Scientist: What are we starting from, and how does it sit on the target?

Colleague: The target is a DUF2344 domain-containing protein from Bacillota, possibly a single domain of it: MFRYRIIYAKVGPARYISHLDLLRVFDRSARRAGLPVAYTQGFNPHPKMTFAAPLSVGTAGEAEYADMELARDIDPAVVKSALAGAMPQGLRLIEVDRTPEAAASLMALVERATYSARAELASPLRDEVLARAIDSFLARPQIIIERQGKAGAKKEYDIRPGIFAMSGCVNNDIIKIKAELKTGSSGNVRFEELLAAFLKESRLPLRGRLSLTRTGLLFRGAEQG

The starting design is a 63-residue minibinder: DEDDEELLEEAVRRIIWGDPSDDEETNRRLIAFLRRKAEEPDGEKYAEELRYYEQVYRDWLNR

The predicted pose of the binder on its target:
Amino acid sequence: MFRYRIIYAKVGPARYISHLDLLRVFDRSARRAGLPVAYTQGFNPHPKMTFAAPLSVGTAGEAEYADMELARDIDPAVVKSALAGAMPQGLRLIEVDRTPEAAASLMALVERATYSARAELASPLRDEVLARAIDSFLARPQIIIERQGKAGAKKEYDIRPGIFAMSGCVNNDIIKIKAELKTGSSGNVRFEELLAAFLKESRLPLRGRLSLTRTGLLFRGAEQG
Amino acid sequence: DEDDEELLEEAVRRIIWGDPSDDEETNRRLIAFLRRKAEEPDGEKYAEELRYYEQVYRDWLNR
């Protein structure tokens, strides 16, 4: 079997595709492309694909990572061209590369993710006020949130250790908030959880909801820029 | 609401593939659902999906 690493964007209407439907979308696209995709065994075969990190429904992804297995060794440029021509609206291929079969899985390598949130402001906000609100938030030794546990029990969770960076700016009537958060099997801070905790404390004058984007994934052993 | 999640999922699938229903009743129902939800608090995502669905449906009618 031949493993290919796919980098893709999930934007526009595709933001609302569930994870299960995302697999079905890749299945349909691969069939339309005539690619010899390897499938799982069992009652409901799916393409043999792995994803670096699940993306919350409604959050856009600018550079998402998946590995896909093919039954034949095909030039990655041919795979990219064929698959890109068969993708639905909102899923765009960025890159396809061959990955050694012995390479570590995407899920084992991912450590962090970068995010951006954007919204319009209902009333003026000075950039310095936003900066101080973020500094105050990050200065807390703990940031406790509640998650739904098993059997409906609520559990408290401290997300502060998983916040590696957070910043924001205001330009005209637009607020932008960026963060770098822990992601992967060793722990996960969801961007919407961070934002909910921050907004509850800061009470920013937003017009409507924040538009959320995961802008990148960071893997262990990657070069630092 | 679970029914709302299923209806949204169906609408999204039809949008991304550019494939509204041959059944006019289904298209009417999905558009009506999106319109209703768009008028509720936090309805911005449904307003976005409504615009996409209407564009896809208009294009389909003119094919």
């Amino acid at each position: 079997m031949f493993r290919y690493r796919i980098i893709y964007a999930k934007v526009g209407p595709a933001r609302y595709i569930s994870h299960l439907d995302l697999l079905r979308v890749f299945d349909r696209s691969a069939r339309r492309a005539g690619l010899p995709v390897a499938y799982t065994q069992g009652f409901n075969p799916h393409p043999k694909m792995t994803f670096a990190a699940p993306l919350s429904v409604g959050t856009a992804g600018e550079a998402e990572y998946a590995d896909m297995e093919l039954a034949r060794d095909i030039d990655p440029a041919v795979v990219k061209s064929a698959l890109a021509g068969a993708m639905p609206q909102g899923l765009r291929l960025i890159e396809v590369d061959r990955t050694p079969e012995a390479a570590a899985s995407l899920m084992a390598l991912v450590e962090r993710a970068t995010y951006s949130a954007r919204a319009e402001l209902a009333s003026p906000l000075r950039d310095e006020v936003l900066a101080r609100a973020i500094d105050s938030f990050l200065a807390r030794p703990q940031i406790i949130i509640e998650r739904q546990g098993k059997a409906g029990a609520k559990k408290e969770y401290d997300i502060r250790p998983g916040i590696f960076a957070m910043s924001g700016c205001v330009n005209n009537d637009i607020i932008k908030i960026k963060a770098e958060l822990k992601t992967g099997s060793s722990g996960n801070v969801r961007f919407e959880e961070l934002l909910a905790a921050f907004l509850k404390e800061s009470r920013l004058p937003l017009r409507g909801r924040l538009s959320l984007t995961r802008t990148g994934l960071l893997f262990r052993g990657a070069e630092q820029g | 609401d679970e029914d709302d999640e299923e209806l949204l999922e169906e609408a999204v699938r039809r949008i991304i593939w550019g494939d509204p229903s041959d059944d006019e009743e289904t298209n009417r129902r999905l558009i009506a659902f999106l319109r209703r939800k768009a008028e509720e608090p936090d309805g911005e995502k449904y307003a976005e999906e409504l615009r996409y669905y209407e564009q896809v449906y208009r294009d389909w009618l003119n094919r």

All structures and binding outcomes here are computed predictions, not measurements. On the binder's first helix, I16 lies against target P13, I17 and P88, W17 rests on V25, R28, R32 and P88, and E9 and R13 face D21. The third helix covers target G12, P13, R15 and Y16. Each trial is compared with the incumbent, the best design so far.

Scientist: What does R13E do in the first helix?

Colleague: It is predicted to diminish binding. The arginine forms a salt bridge with target D21, and the variant has no reliable placement. With binder E9 already near D21, another acid probably crowds negative charges together. The start remains the incumbent.

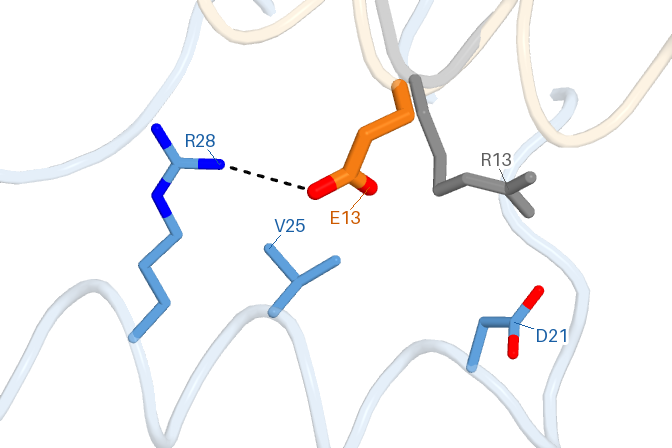
R13E beside target D21, V25 and R28, with the old side chain gray, the new one orange and target residues blue. The close-ups each come from a single predicted structure, whose polar contacts are dashed; the discussion ignores those that don't recur across predictions.

Scientist: And I16S, along the same helix?

Colleague: Predicted affinity is far lower. The isoleucine fills a hydrophobic patch while its backbone hydrogen-bonds to that of target Q89. Small, polar serine presumably cannot replace that packing, and the binder's position becomes uncertain. I16 stays.

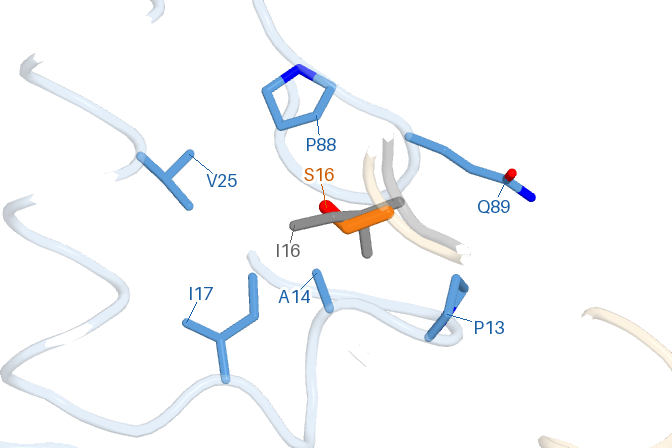
I16S overlaid on the earlier pose, with target P13, I17, P88 and Q89.

Scientist: What about E9S?

Colleague: This substitution is predicted to be helpful and enters the incumbent. The glutamate puts a negative charge beside target D21, whereas neutral serine only grazes it, which likely relieves repulsion.

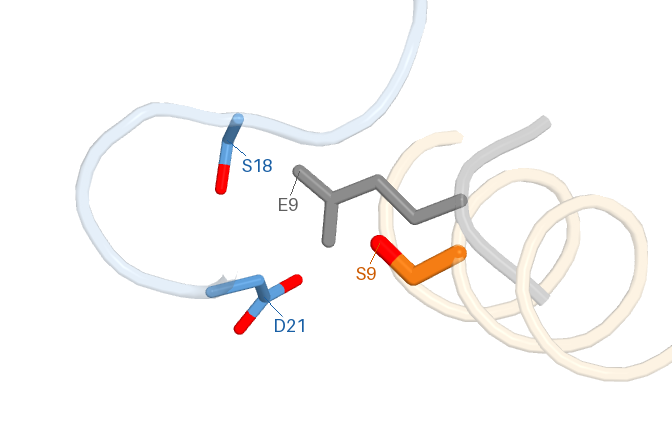
E9S near target S18 and D21.

Scientist: How does R13E fare alongside S9?

Colleague: It is predicted to boost binding greatly, and is carried forward. In this background R13 hardly reaches target D21, while E13 forms salt bridges with target R24 and R28. Binder S9 gains a hydrogen bond to R24, and I16 trades contact with target A14 for V25. Only position 9 differs from the earlier R13E trial, so the value of this charge reversal depends on its neighbor.

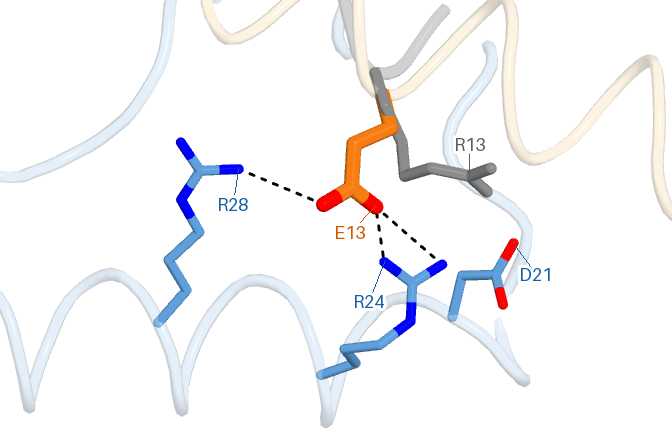
R13E with target D21, R24 and R28.

Scientist: What happens with W17F, at the end of that helix?

Colleague: The predicted effect is strongly negative. The incumbent's tryptophan lies against target R28, R32, M87 and P88, but phenylalanine yields no dependable pose. Its smaller ring may cover too little of that surface.

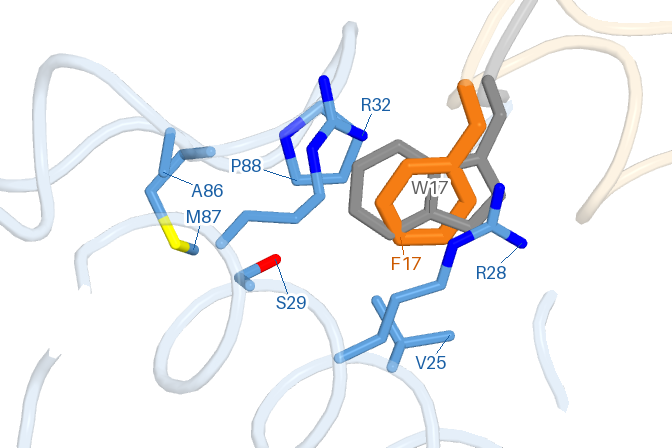
W17F among target R28, R32, M87 and P88.

Scientist: And W17L?

Colleague: Predicted affinity is much lower, and the binding geometry is uncertain. Leucine is hydrophobic but lacks the broad, flat face that probably suits the target's arginines and proline. W17 stays.

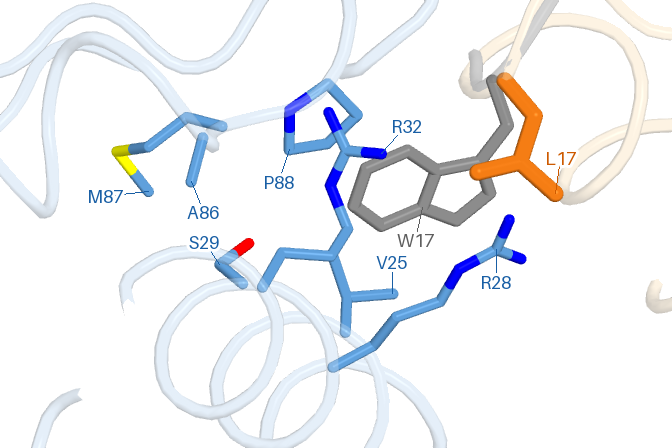
W17L superimposed on the earlier pose, near target R28, R32 and P88.

Scientist: What does Y52L do in the third helix?

Colleague: It is predicted to be harmful and is dropped. Tyrosine covers target G12 and P13, while leucine reaches only P13. The first helix gains contacts with target V57, Y16 and I17, but binder S9 loses its hydrogen bond to R24 and E13 its bridge to R28, suggesting that the binder shifts.

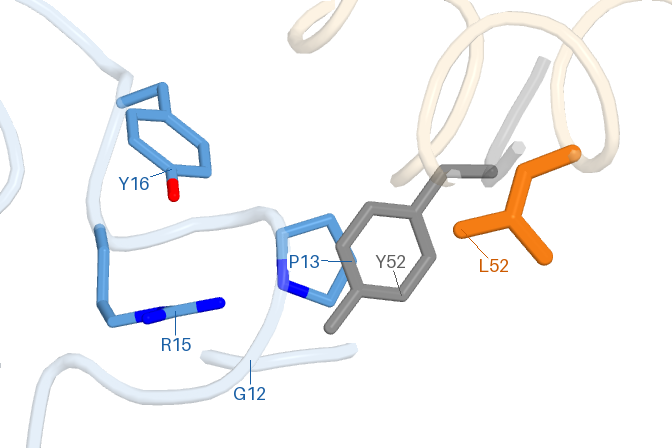
Y52L beside target G12 and P13.

Scientist: Back on the first helix, what about W17A?

Colleague: It is predicted to diminish binding sharply, so the incumbent stands. Alanine removes the whole ring system that meets target R28, R32, M87 and P88, and no trustworthy pose emerges.

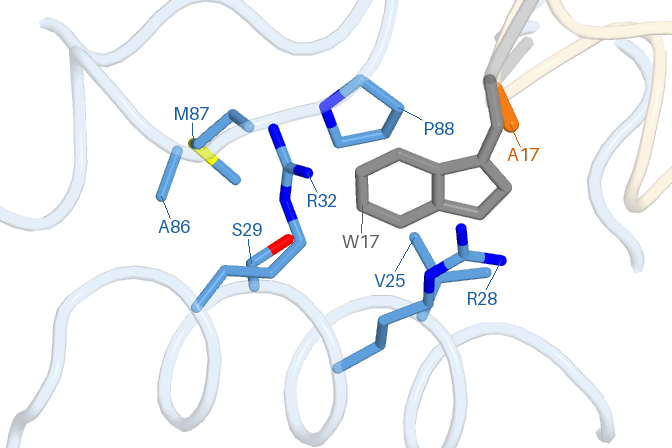
W17A placed on the earlier pose, with target R28, R32, M87 and P88.

Scientist: And S9A?

Colleague: The predicted effect is negative. Serine now hydrogen-bonds to target D21 and R24, whereas alanine merely brushes D21. The hydroxyl seems to contribute beyond the removal of a charge, and S9 is kept.

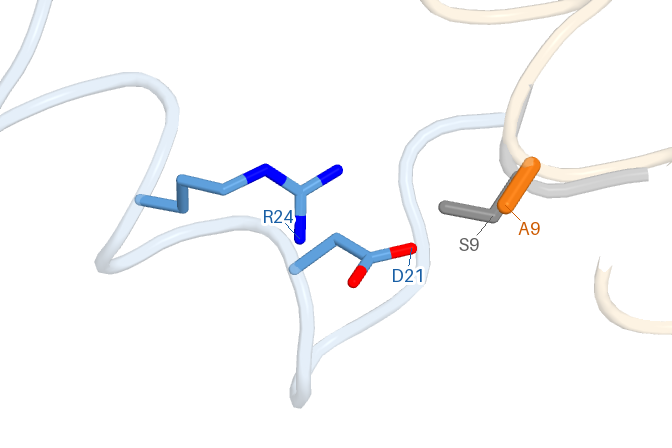
S9A facing target D21 and R24.

Scientist: How about E48F in the third helix?

Colleague: It is predicted to be very harmful. Glutamate forms a salt bridge with target R15 and both hydrogen-bonds to and rests against Y16. Phenylalanine touches target G12, R15 and Y16 without those polar bonds, and binder S9 loses its bond to R24. Lost polarity or added bulk could be responsible. E48 stays.

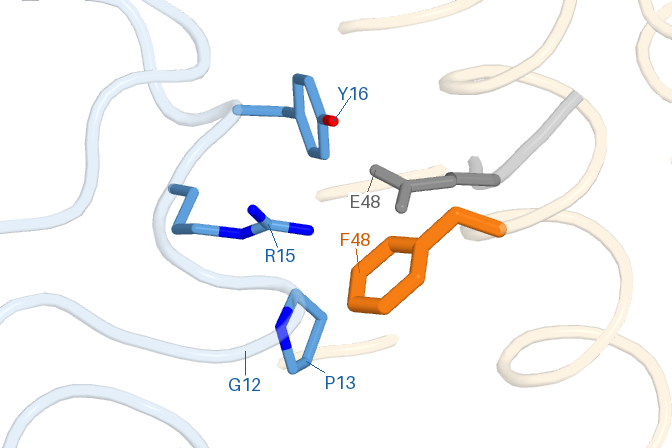
E48F with target G12, R15 and Y16.

Scientist: And next door, E49I?

Colleague: Predicted affinity is higher, making this the incumbent. Both side chains lie against target Y16, so the contacts alone do not explain the gain. A hydrophobic side chain may simply suit that ring better than a carboxylate.

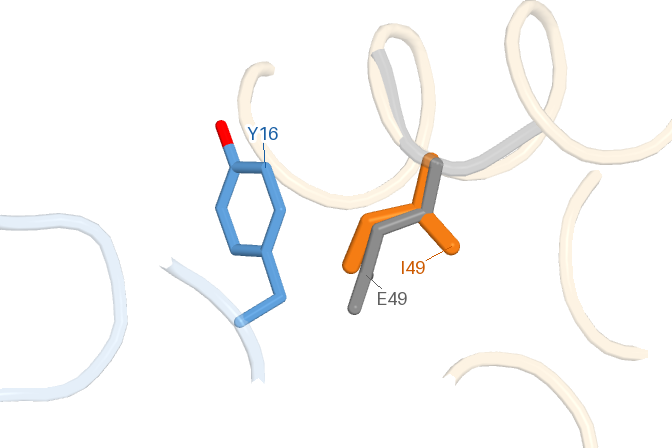
E49I against target Y16.

Scientist: What comes of Y52R?

Colleague: It is predicted to diminish binding and is set aside. Arginine keeps target P13 but loses the tyrosine's contact with G12 and hydrogen bond to R15. As with leucine, the first helix's contacts rearrange, and binder E13 loses its bridge to R28.

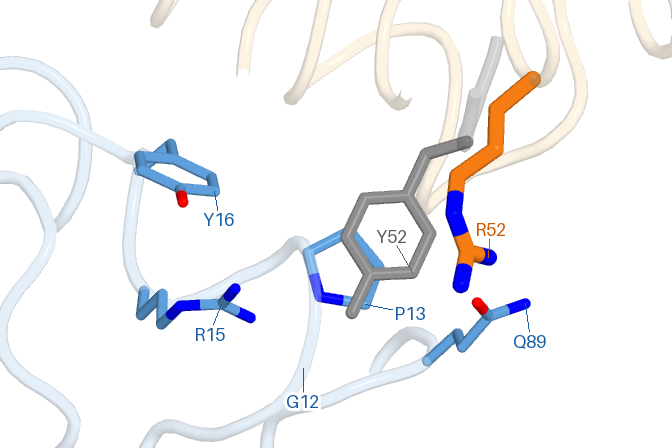
Y52R near target G12, P13 and R15.

Scientist: What if the acid at 13 is shortened, with E13D?

Colleague: Predicted affinity is about the same, and E13 is retained. Aspartate keeps the salt bridge to target R28 but not R24, so reaching both appears unnecessary.

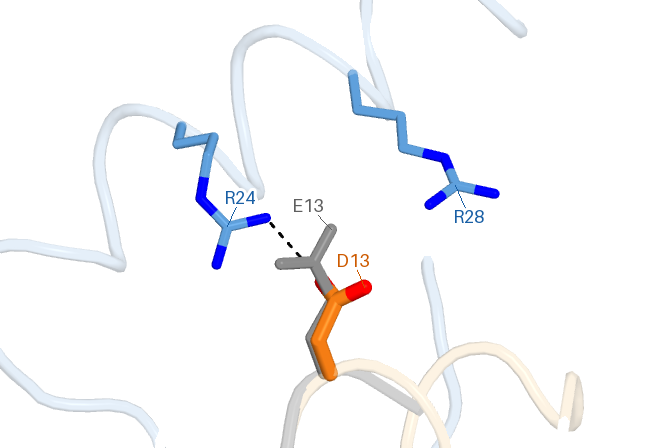
E13D beside target R24 and R28.

Scientist: And Y52F?

Colleague: That substitution is predicted to be harmless, though it does not displace the incumbent. Phenylalanine gives up the hydrogen bond to target R15 but still covers G12 and P13. Taken with leucine and arginine, this suggests the ring matters more than the hydroxyl.

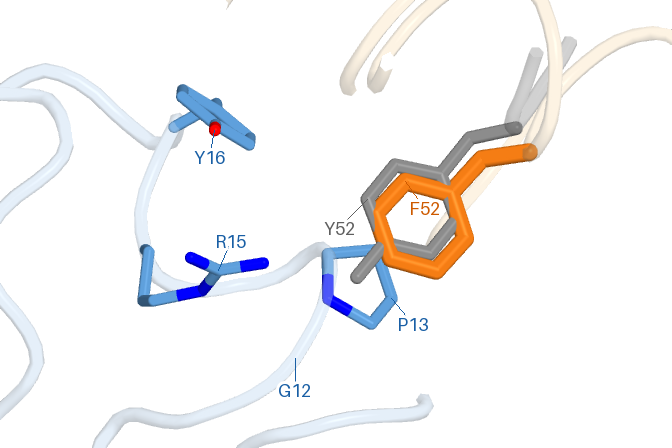
Y52F with target G12, P13 and R15.

Scientist: What does W17E do?

Colleague: Predicted affinity is lower, so W17 remains. Tryptophan's packing against target R28, S29, R32 and P88 gives way to salt bridges with R28 and R32. Charge pairing may partly compensate, since the loss is milder than with phenylalanine, leucine or alanine, although those trials use an earlier incumbent.

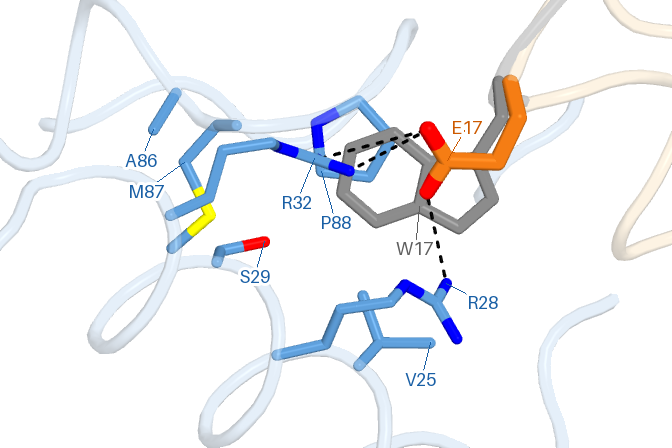
W17E among target R28, S29, R32 and P88.

Scientist: How about K45L in the third helix?

Colleague: The predicted effect is neutral, and K45 stays. Either side chain leans on target Y16, perhaps because lysine's carbon chain already supplies what leucine offers. Binder Y52 also picks up contact with Y16, without evident benefit.

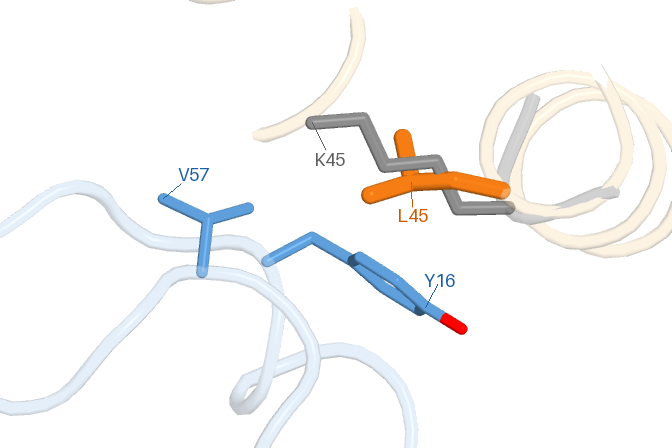
K45L near target Y16 and V57.

Scientist: And D19H, in the loop after the first helix?

Colleague: Predicted binding is essentially unchanged, so the incumbent holds. Aspartate only skims target R28 and histidine makes no lasting contact, consistent with a peripheral position.

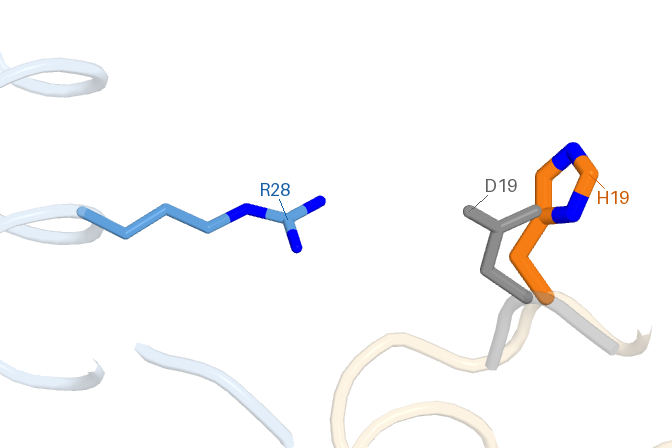
D19H near target R28.

Scientist: What about E48S?

Colleague: It is predicted to be harmless, but is not adopted. Serine loses the salt bridge to target R15 while keeping the hydrogen bond and packing with Y16, which binder Y52 now also touches. The bridge thus looks dispensable, and phenylalanine's penalty more likely reflects bulk or the missing hydrogen bond.

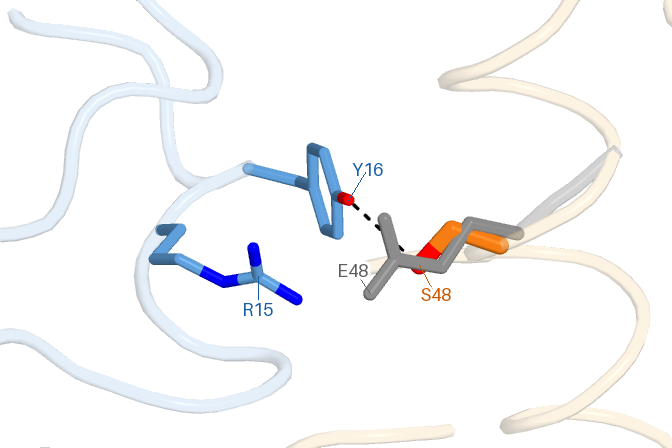
E48S beside target R15 and Y16.

Scientist: Which design ranks best overall?

Colleague: The one carrying E9S, R13E and E49I, with a confidently modelled interface and far higher predicted affinity than the start: DEDDEELLSEAVERIIWGDPSDDEETNRRLIAFLRRKAEEPDGEKYAEILRYYEQVYRDWLNR

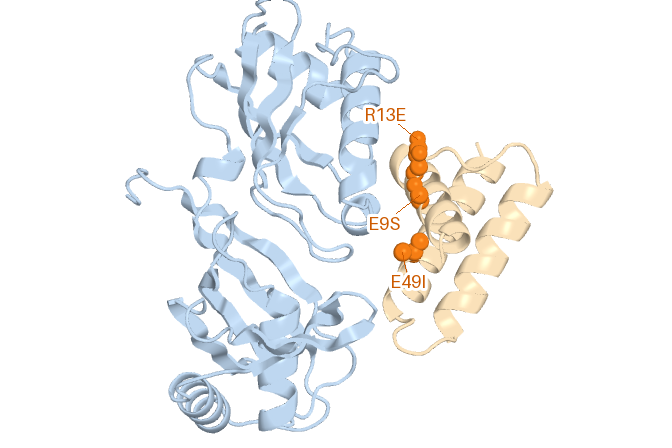
The final complex, with the target pale blue, the binder pale orange and side chains that differ from the start as orange spheres.

Scientist: So what does this target want from a binder?

Colleague: The predictions favor hydrophobic anchors on the first helix: I16 against target P13, I17, V25 and P88, and W17 across R28, R32 and P88. Nearby, they favor a small hydrogen-bonding residue at binder position 9, facing target D21, and an acid at 13, facing R24 and R28. On the third helix, they prefer an aromatic ring at 52 over target G12 and P13, with a hydrophobic residue at 49 and a hydrogen-bonding one at 48 beside target Y16. Positions 19 and 45 tolerate the substitutions tried. The predictions argue against shrinking either anchor, removing the ring at 52, putting a bulky ring at 48, or leaving an acid at 9, especially with another at 13.